Reading a nanobody interface with an XRE family regulator

A tyrosine sits in a loop of our target, an XRE family transcriptional regulator, offering both an aromatic face and a hydrogen-bonding tip. A second loop and some neighboring helical residues complete the site, and the binder is a nanobody (VHH). All structures and outcomes here come from a structural model, so they are plausible predictions that no experiment has checked.

Target sequence, possibly a single domain of the protein: MEVKVRLVKLNKTQKWLIEEVKKLLPETYLDTSNLYKIMTGEIKSNKIEAAINEVLDINYTQNSENVNS

Starting nanobody: QVQLQESGGGLVQPGGSLRLSCAASGRTSSRYTMGWFRQAPGKGREFVASIASPDDIEDYTDSVKGRFTISRDNAKNTMYLQMNNLKPEDTATYYCARYDSGKLTRDEELYDHWGQGTQVTVSS

Predicted structure:
Amino acid sequence: MEVKVRLVKLNKTQKWLIEEVKKLLPETYLDTSNLYKIMTGEIKSNKIEAAINEVLDINYTQNSENVNS
Amino acid sequence: QVQLQESGGGLVQPGGSLRLSCAASGRTSSRYTMGWFRQAPGKGREFVASIASPDDIEDYTDSVKGRFTISRDNAKNTMYLQMNNLKPEDTATYYCARYDSGKLTRDEELYDHWGQGTQVTVSS
């Protein structure tokens, strides 16, 4: 699933995502420019992609489970 | 004070695979870029791939995307280049290099430390 689609579903921005990833990876160089390059496949980082997925999975699950029984 | 040593080169048939290693010794930095460059006889040295710490961001020249994979093992202070589906045009001396910055670069002039090179020959 594309990161852009997941952000829209969560009603969140790329800036928000960068800030959340920085909480998981305090020494990261992640910024708007290299996030764009990662999302387009120009460059690749398994570490940043895993952190992005962790942030998005946690927030997506919490939003969904708030309406669960 | 960083010293780099390549290994793993050799002669291989088209379609074959090799894995190059670059062992680093000397001072440690948490923010650096390691790269592979190659030079065929009579040609300039060209960028192949790089990996930047701490984010492990990988960059590849177009001609090797999907065939080569760069990686590193922090515990061994070693960078690797897995080369699959090798072609005659991949024949070159391969050099590893280090730049003391976590910012990716393809510009060989920014790389401060270089290995001596290892030969890769792809021929029938």

Residues are numbered sequentially along each chain, with no antibody numbering scheme. At the start, the nanobody's CDR1 meets target Y29 through R31. CDR2 reaches both the target's E27 to Y29 stretch and its I43 to I48 stretch, while CDR3 lies at the edge of the contact. Each mutant changes one nanobody residue and is compared with the baseline, the best design up to that point.

1. Q: What does D55Y do in CDR2? A: Predicted affinity is far lower. D55 hydrogen-bonds to target T28 and the backbone of Y29, packs against T28 and I48, and uses its own backbone to bond with S45. With tyrosine, the model finds no reliable binding arrangement. A large ring probably cannot fit where the short carboxylate makes its bonds.

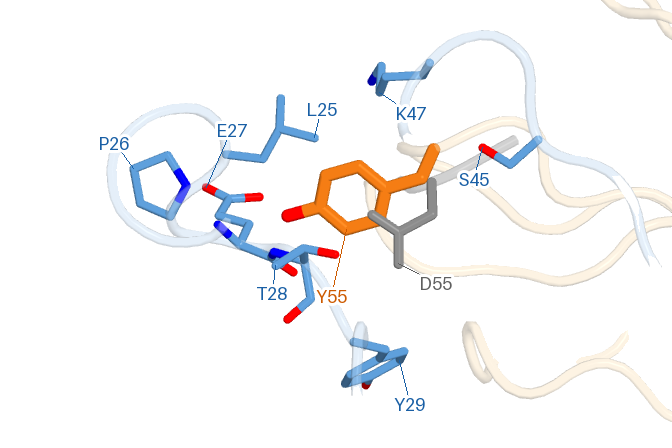
D55Y overlaid on the baseline pose near target T28, Y29 and S45, with the old side chain gray, the new one orange and target residues blue. Only one of the repeated predictions is pictured each time, with dashes for its possible hydrogen bonds; the text goes by what most predictions agree on, which may be fewer bonds.

2. Q: How does G102S fare in CDR3? A: It ranks about level with the baseline, which stays. Glycine only grazes target Y29, and serine does the same. There seems to be room for a small side chain, though it adds nothing evident.

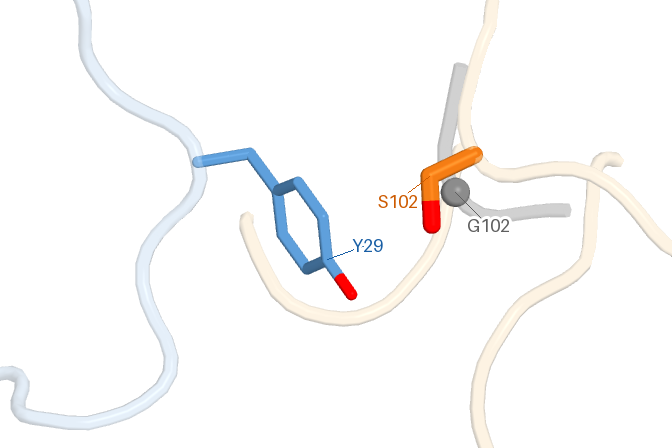
G102S beside target Y29.

3. Q: Does Y99F, also in CDR3, make a difference? A: Predicted affinity is essentially unchanged, and Y99 is kept. Neither ring makes lasting contact with the target, so removing the hydroxyl presumably leaves the interface undisturbed.

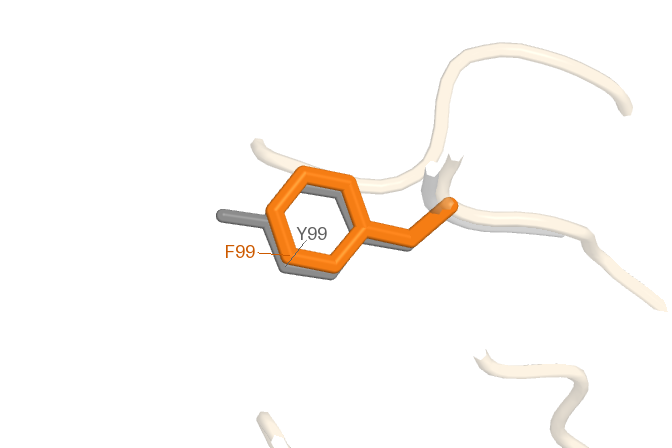
Y99F, with no target residue close enough to draw.

4. Q: What happens with R31F in CDR1? A: The mutant ranks higher and becomes the baseline. Arginine hydrogen-bonds to target Y29 and packs against it. Phenylalanine gives up the bond but rests against both Y29 and E27. Nearby, the nanobody's P54 gains contact with Y29, while its I57 loses contact with target I48. A flat, nonpolar ring may suit this tyrosine better than a flexible, charged chain does.

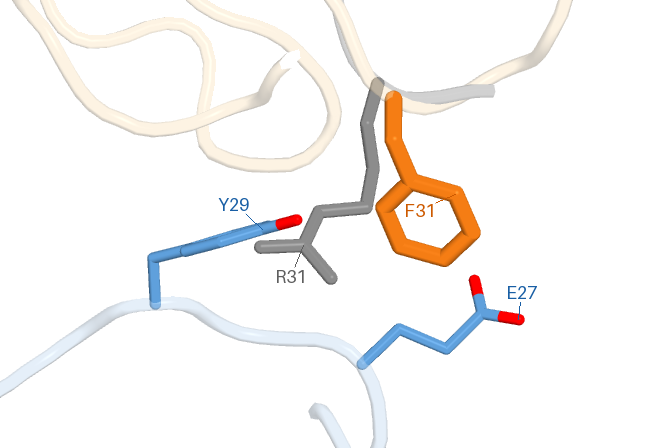
R31F with target E27 and Y29.

5. Q: What is the effect of S101A in CDR3? A: Predicted affinity is lower, so serine stays. S101 brushes target Y29, whereas alanine has no persistent contact. So faint a touch hardly explains the drop. The hydroxyl may help the loop hold its shape or sit comfortably in water.

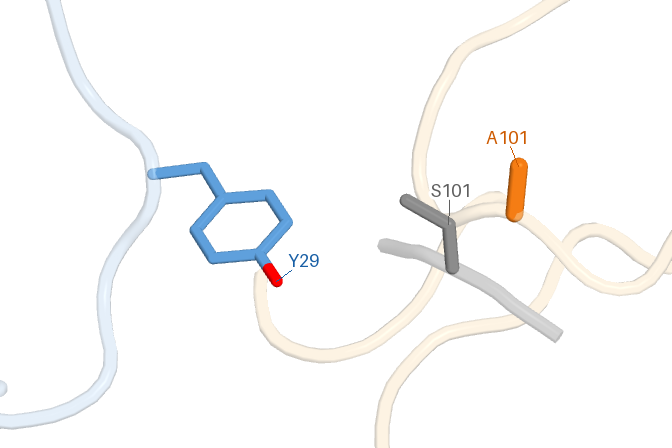
S101A near target Y29.

6. Q: How does L104F compare, further along CDR3? A: It ranks higher, and the baseline now carries R31F/L104F. Leucine only just reaches target I43, while phenylalanine packs against it. The larger ring likely closes a gap and shields more of this hydrophobic side chain from water.

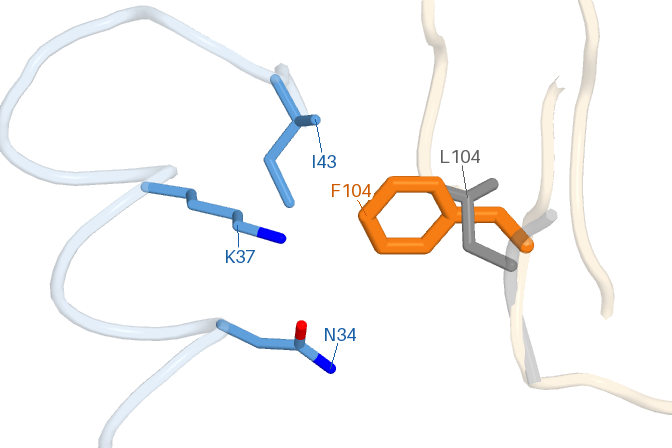
L104F with target N34, K37 and I43.

7. Q: What comes of G102L in CDR3? A: Predicted affinity falls sharply. Leucine packs against target Y29, which glycine scarcely reaches, but the nanobody's F31 and P54 lose target E27, and its K103 loses Y29. Nanobody E58 picks up contact with target K44, and framework R72 comes near the like-charged target K47. The added bulk appears to shift the binder, so one better local contact comes at a cost elsewhere.

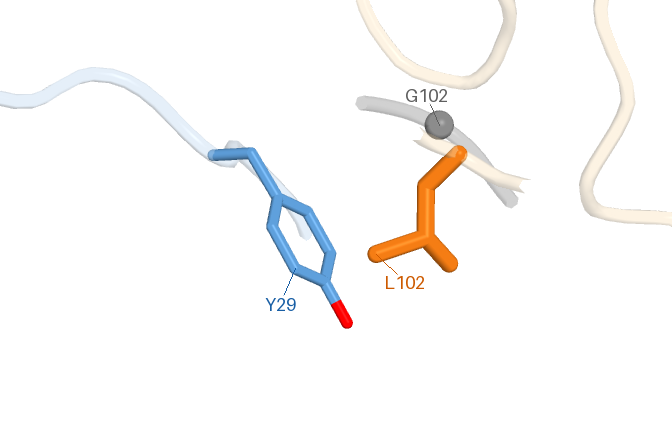
G102L beside target Y29.

8. Q: Where does E58D in CDR2 rank? A: Far below the baseline. E58 forms a backbone-to-backbone hydrogen bond with target K44, and the aspartate mutant has no dependable pose. That bond alone does not explain the result, since aspartate has the same backbone atoms. The shorter side chain may favor a different local conformation, or lie less well alongside the lysine.

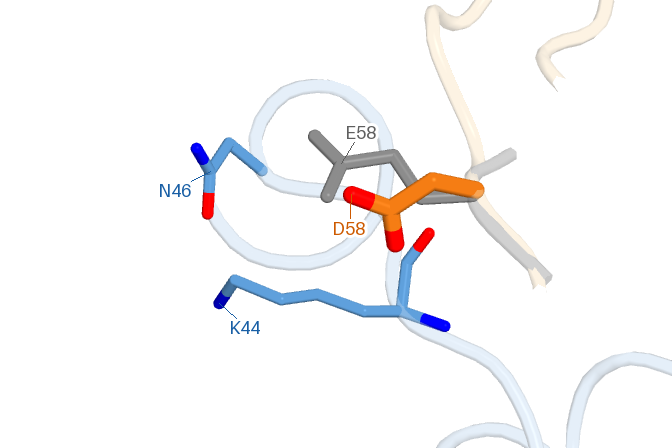
E58D overlaid on the baseline pose near target K44 and N46.

9. Q: What does F104K do in CDR3? A: The mutant ranks much lower. F104 lies against target I43, and with lysine the model cannot settle on a binding mode. A charged, flexible chain is probably a poor cover for isoleucine. That reading fits the order at this position: phenylalanine first, then leucine, with lysine far behind.

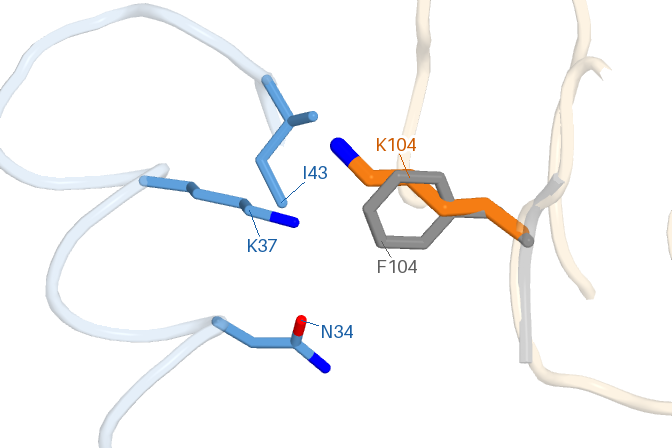
F104K overlaid on the baseline pose near target N34, K37 and I43.

10. Q: How does S101N fare in CDR3? A: Predicted affinity holds steady, and the baseline keeps serine. Asparagine skims target Y29 much as serine does. Since alanine ranks lower, this position may prefer a small polar group, though no specific bond to the target accounts for that.

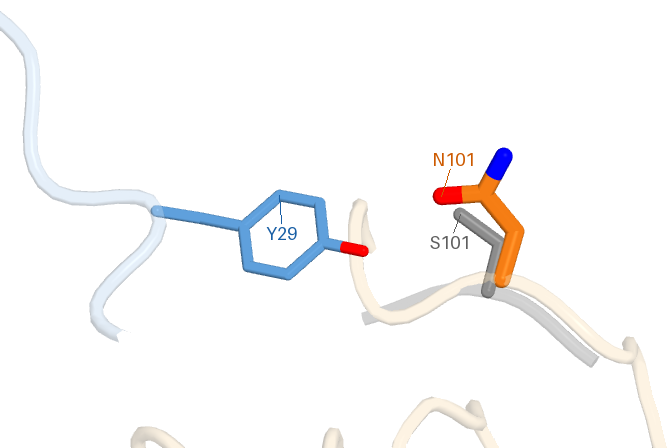
S101N near target Y29.

11. Q: What follows from D56T in CDR2? A: Predicted affinity is much lower. D56 packs against target K47 in the baseline, but the threonine mutant cannot be placed with confidence. Threonine branches right next to the backbone, which could distort this stretch of CDR2. The old contact does not establish the cause.

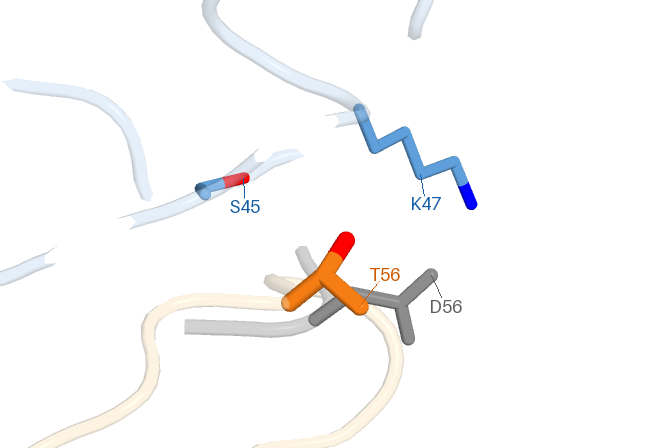
D56T overlaid on the baseline pose near target S45 and K47.

12. Q: What about I57Q, the next position in CDR2? A: It ranks far lower. Isoleucine sits against target I43, and glutamine leaves the complex without a convincing pose. With target I38 and I48 also nearby, a polar amide would probably give up water without finding enough hydrogen-bond partners in return.

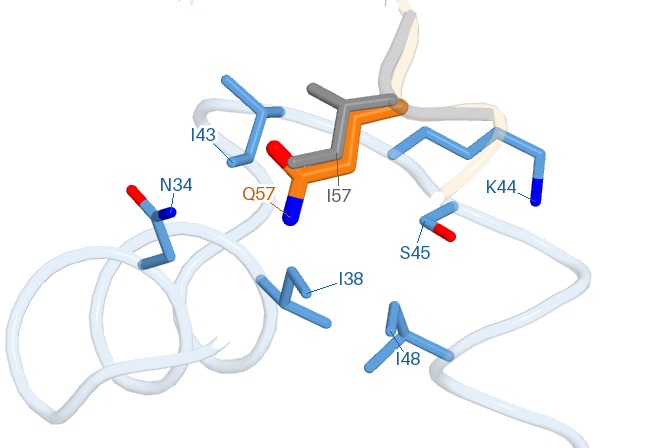
I57Q overlaid on the baseline pose among target N34, I38, I43 and I48.

13. Q: How does G102V compare in CDR3? A: Predicted affinity drops steeply. Valine turns a glancing touch on target Y29 into packing, but nanobody F31 loses target E27 and nanobody K103 loses Y29. Target K47 gains a salt bridge with D56, along with an unfavorable neighbor in the positively charged R72. Serine is tolerated here while valine and leucine are not, which suggests too little room for a branched side chain.

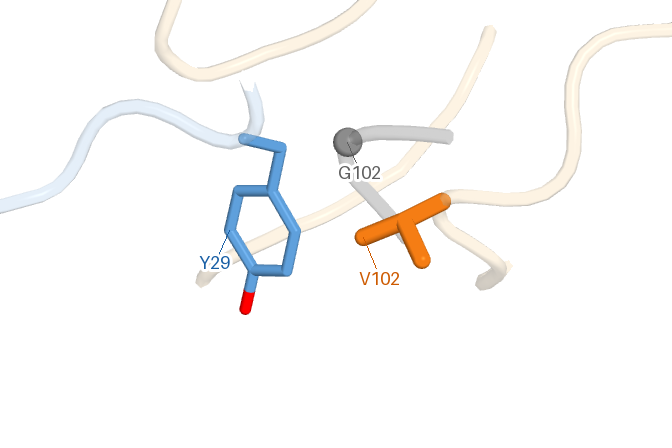
G102V beside target Y29.

14. Q: What is the effect of D55V in CDR2? A: This mutant ranks well below the baseline, by a wide margin. Valine is close to aspartate in size, but its side chain cannot make the hydrogen bonds to target T28 and the Y29 backbone, and no trustworthy pose emerges. Together with D55Y, this suggests that the position needs both a compact shape and hydrogen-bond acceptors.

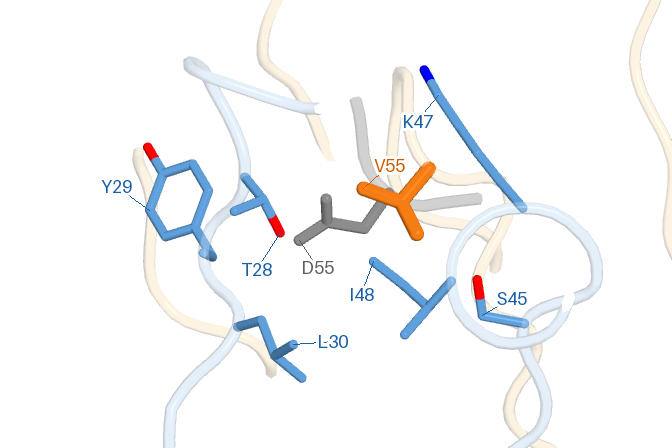
D55V overlaid on the baseline pose near target T28, Y29, S45 and I48.

15. Q: What happens with D56W in CDR2? A: The ranking is about the same, so D56 remains. Tryptophan packs against target K47 just as aspartate does. Evidently neither negative charge nor small size is essential here. The threonine result may therefore reflect its branching near the backbone, which aspartate and tryptophan both lack.

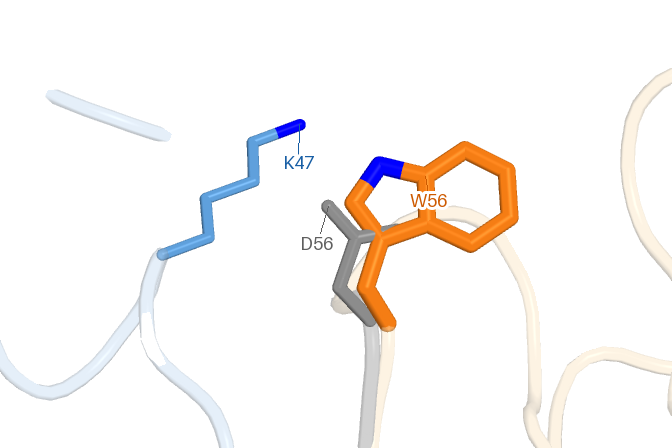
D56W beside target K47.

16. Q: What does I57F do in CDR2? A: Predicted affinity is higher, and the mutation joins the baseline. Where isoleucine packs only against target I43, phenylalanine reaches L30, N34, I38, I43, S45 and I48. Nanobody F104 also gains contact with target N34, and framework K65 hydrogen-bonds to the backbone of target E42, although D56 loses its packing on K47. The ring seems to fill a largely hydrophobic pocket that isoleucine only partly occupies and glutamine suits poorly.

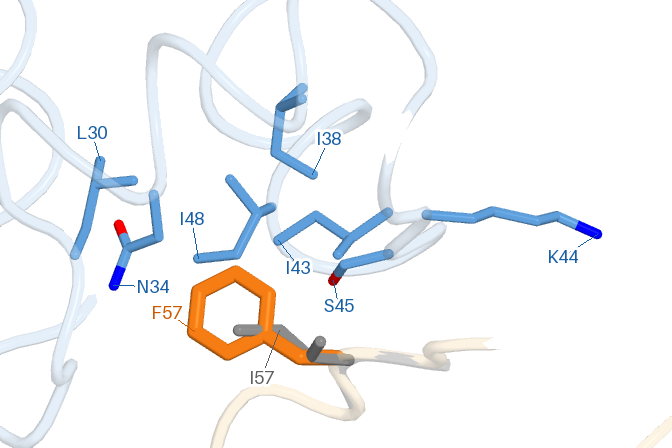
I57F among target L30, N34, I38, I43, S45 and I48.

17. Q: Where does P54R in CDR2 rank? A: Much lower than the baseline. Proline packs against target E27 and Y29, and its backbone hydrogen-bonds to K47. With arginine, the binding geometry becomes uncertain. Losing the rigid ring may loosen the turn that positions D55, and a long positive chain could sit badly near target K47.

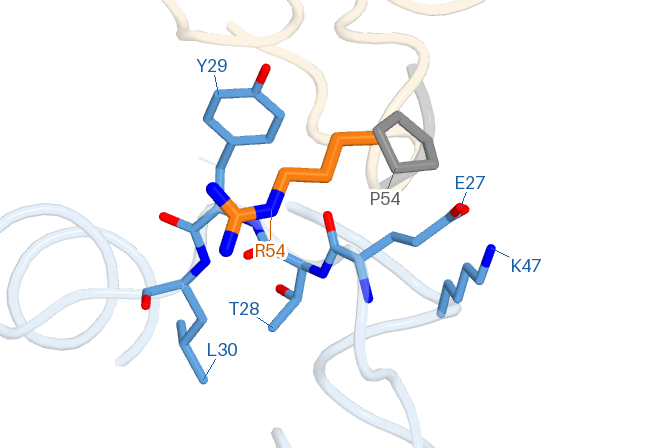
P54R overlaid on the baseline pose near target E27, Y29 and K47.

18. Q: How does P54N fare at the same position? A: Predicted affinity is far lower. The model again offers no reliable pose to replace proline's contacts with target E27, Y29 and K47. Asparagine is small and neutral, so bulk and charge cannot explain both substitutions. The likelier shared cause is the loss of proline's backbone constraint and compact nonpolar surface.

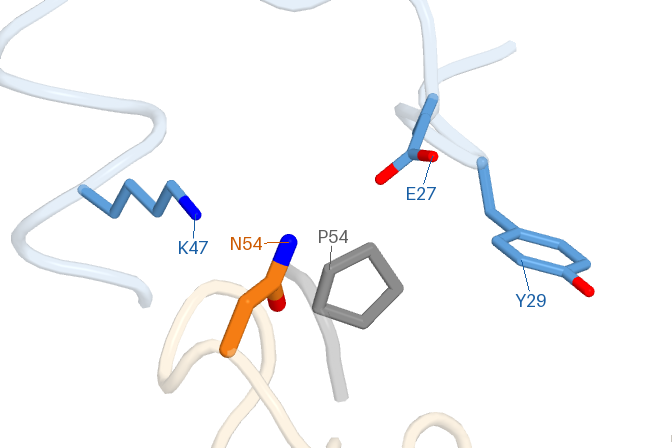
P54N overlaid on the baseline pose near target E27, Y29 and K47.

The best design overall is R31F/I57F/L104F. It ranks far above the starting nanobody, and its interface is modelled with confidence.

Final sequence: QVQLQESGGGLVQPGGSLRLSCAASGRTSSFYTMGWFRQAPGKGREFVASIASPDDFEDYTDSVKGRFTISRDNAKNTMYLQMNNLKPEDTATYYCARYDSGKFTRDEELYDHWGQGTQVTVSS

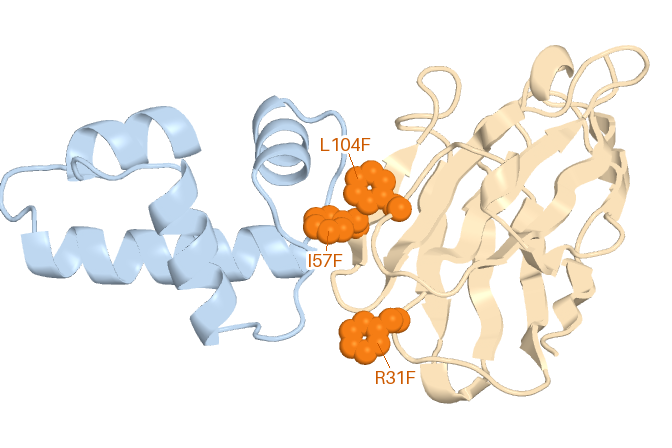
The final complex, with the target pale blue, the nanobody pale orange and the side chains that differ from the start as orange spheres.

So what does this target want from a binder? The predictions favor aromatic rings on its nonpolar surfaces. Nanobody F31 rests against target E27 and Y29, F57 fills the pocket lined by L30, I38, I43 and I48, and F104 covers I43 and N34. Each of these raises predicted affinity when introduced singly, whereas glutamine at 57 or lysine at 104 lowers it greatly.

They also favor keeping the core of CDR2: a rigid proline at 54, a compact, hydrogen-bonding aspartate at 55 facing target T28 and Y29, and glutamate at 58 alongside target K44. Around this core in the final model, nanobody D59 packs against target I43, K103 packs against Y29, and K65 bonds to the E42 backbone, though no mutant tests those positions.

The edges allow more choice. Nanobody position 99 accepts tyrosine or phenylalanine, 101 accepts serine or asparagine but does worse with alanine, and 56 accepts aspartate or tryptophan but not threonine. Position 102 is best kept small, avoiding valine and leucine. In these predictions, added hydrophobic bulk helps where the target has room for it, and hurts where it displaces the contacts that already hold the binder in place.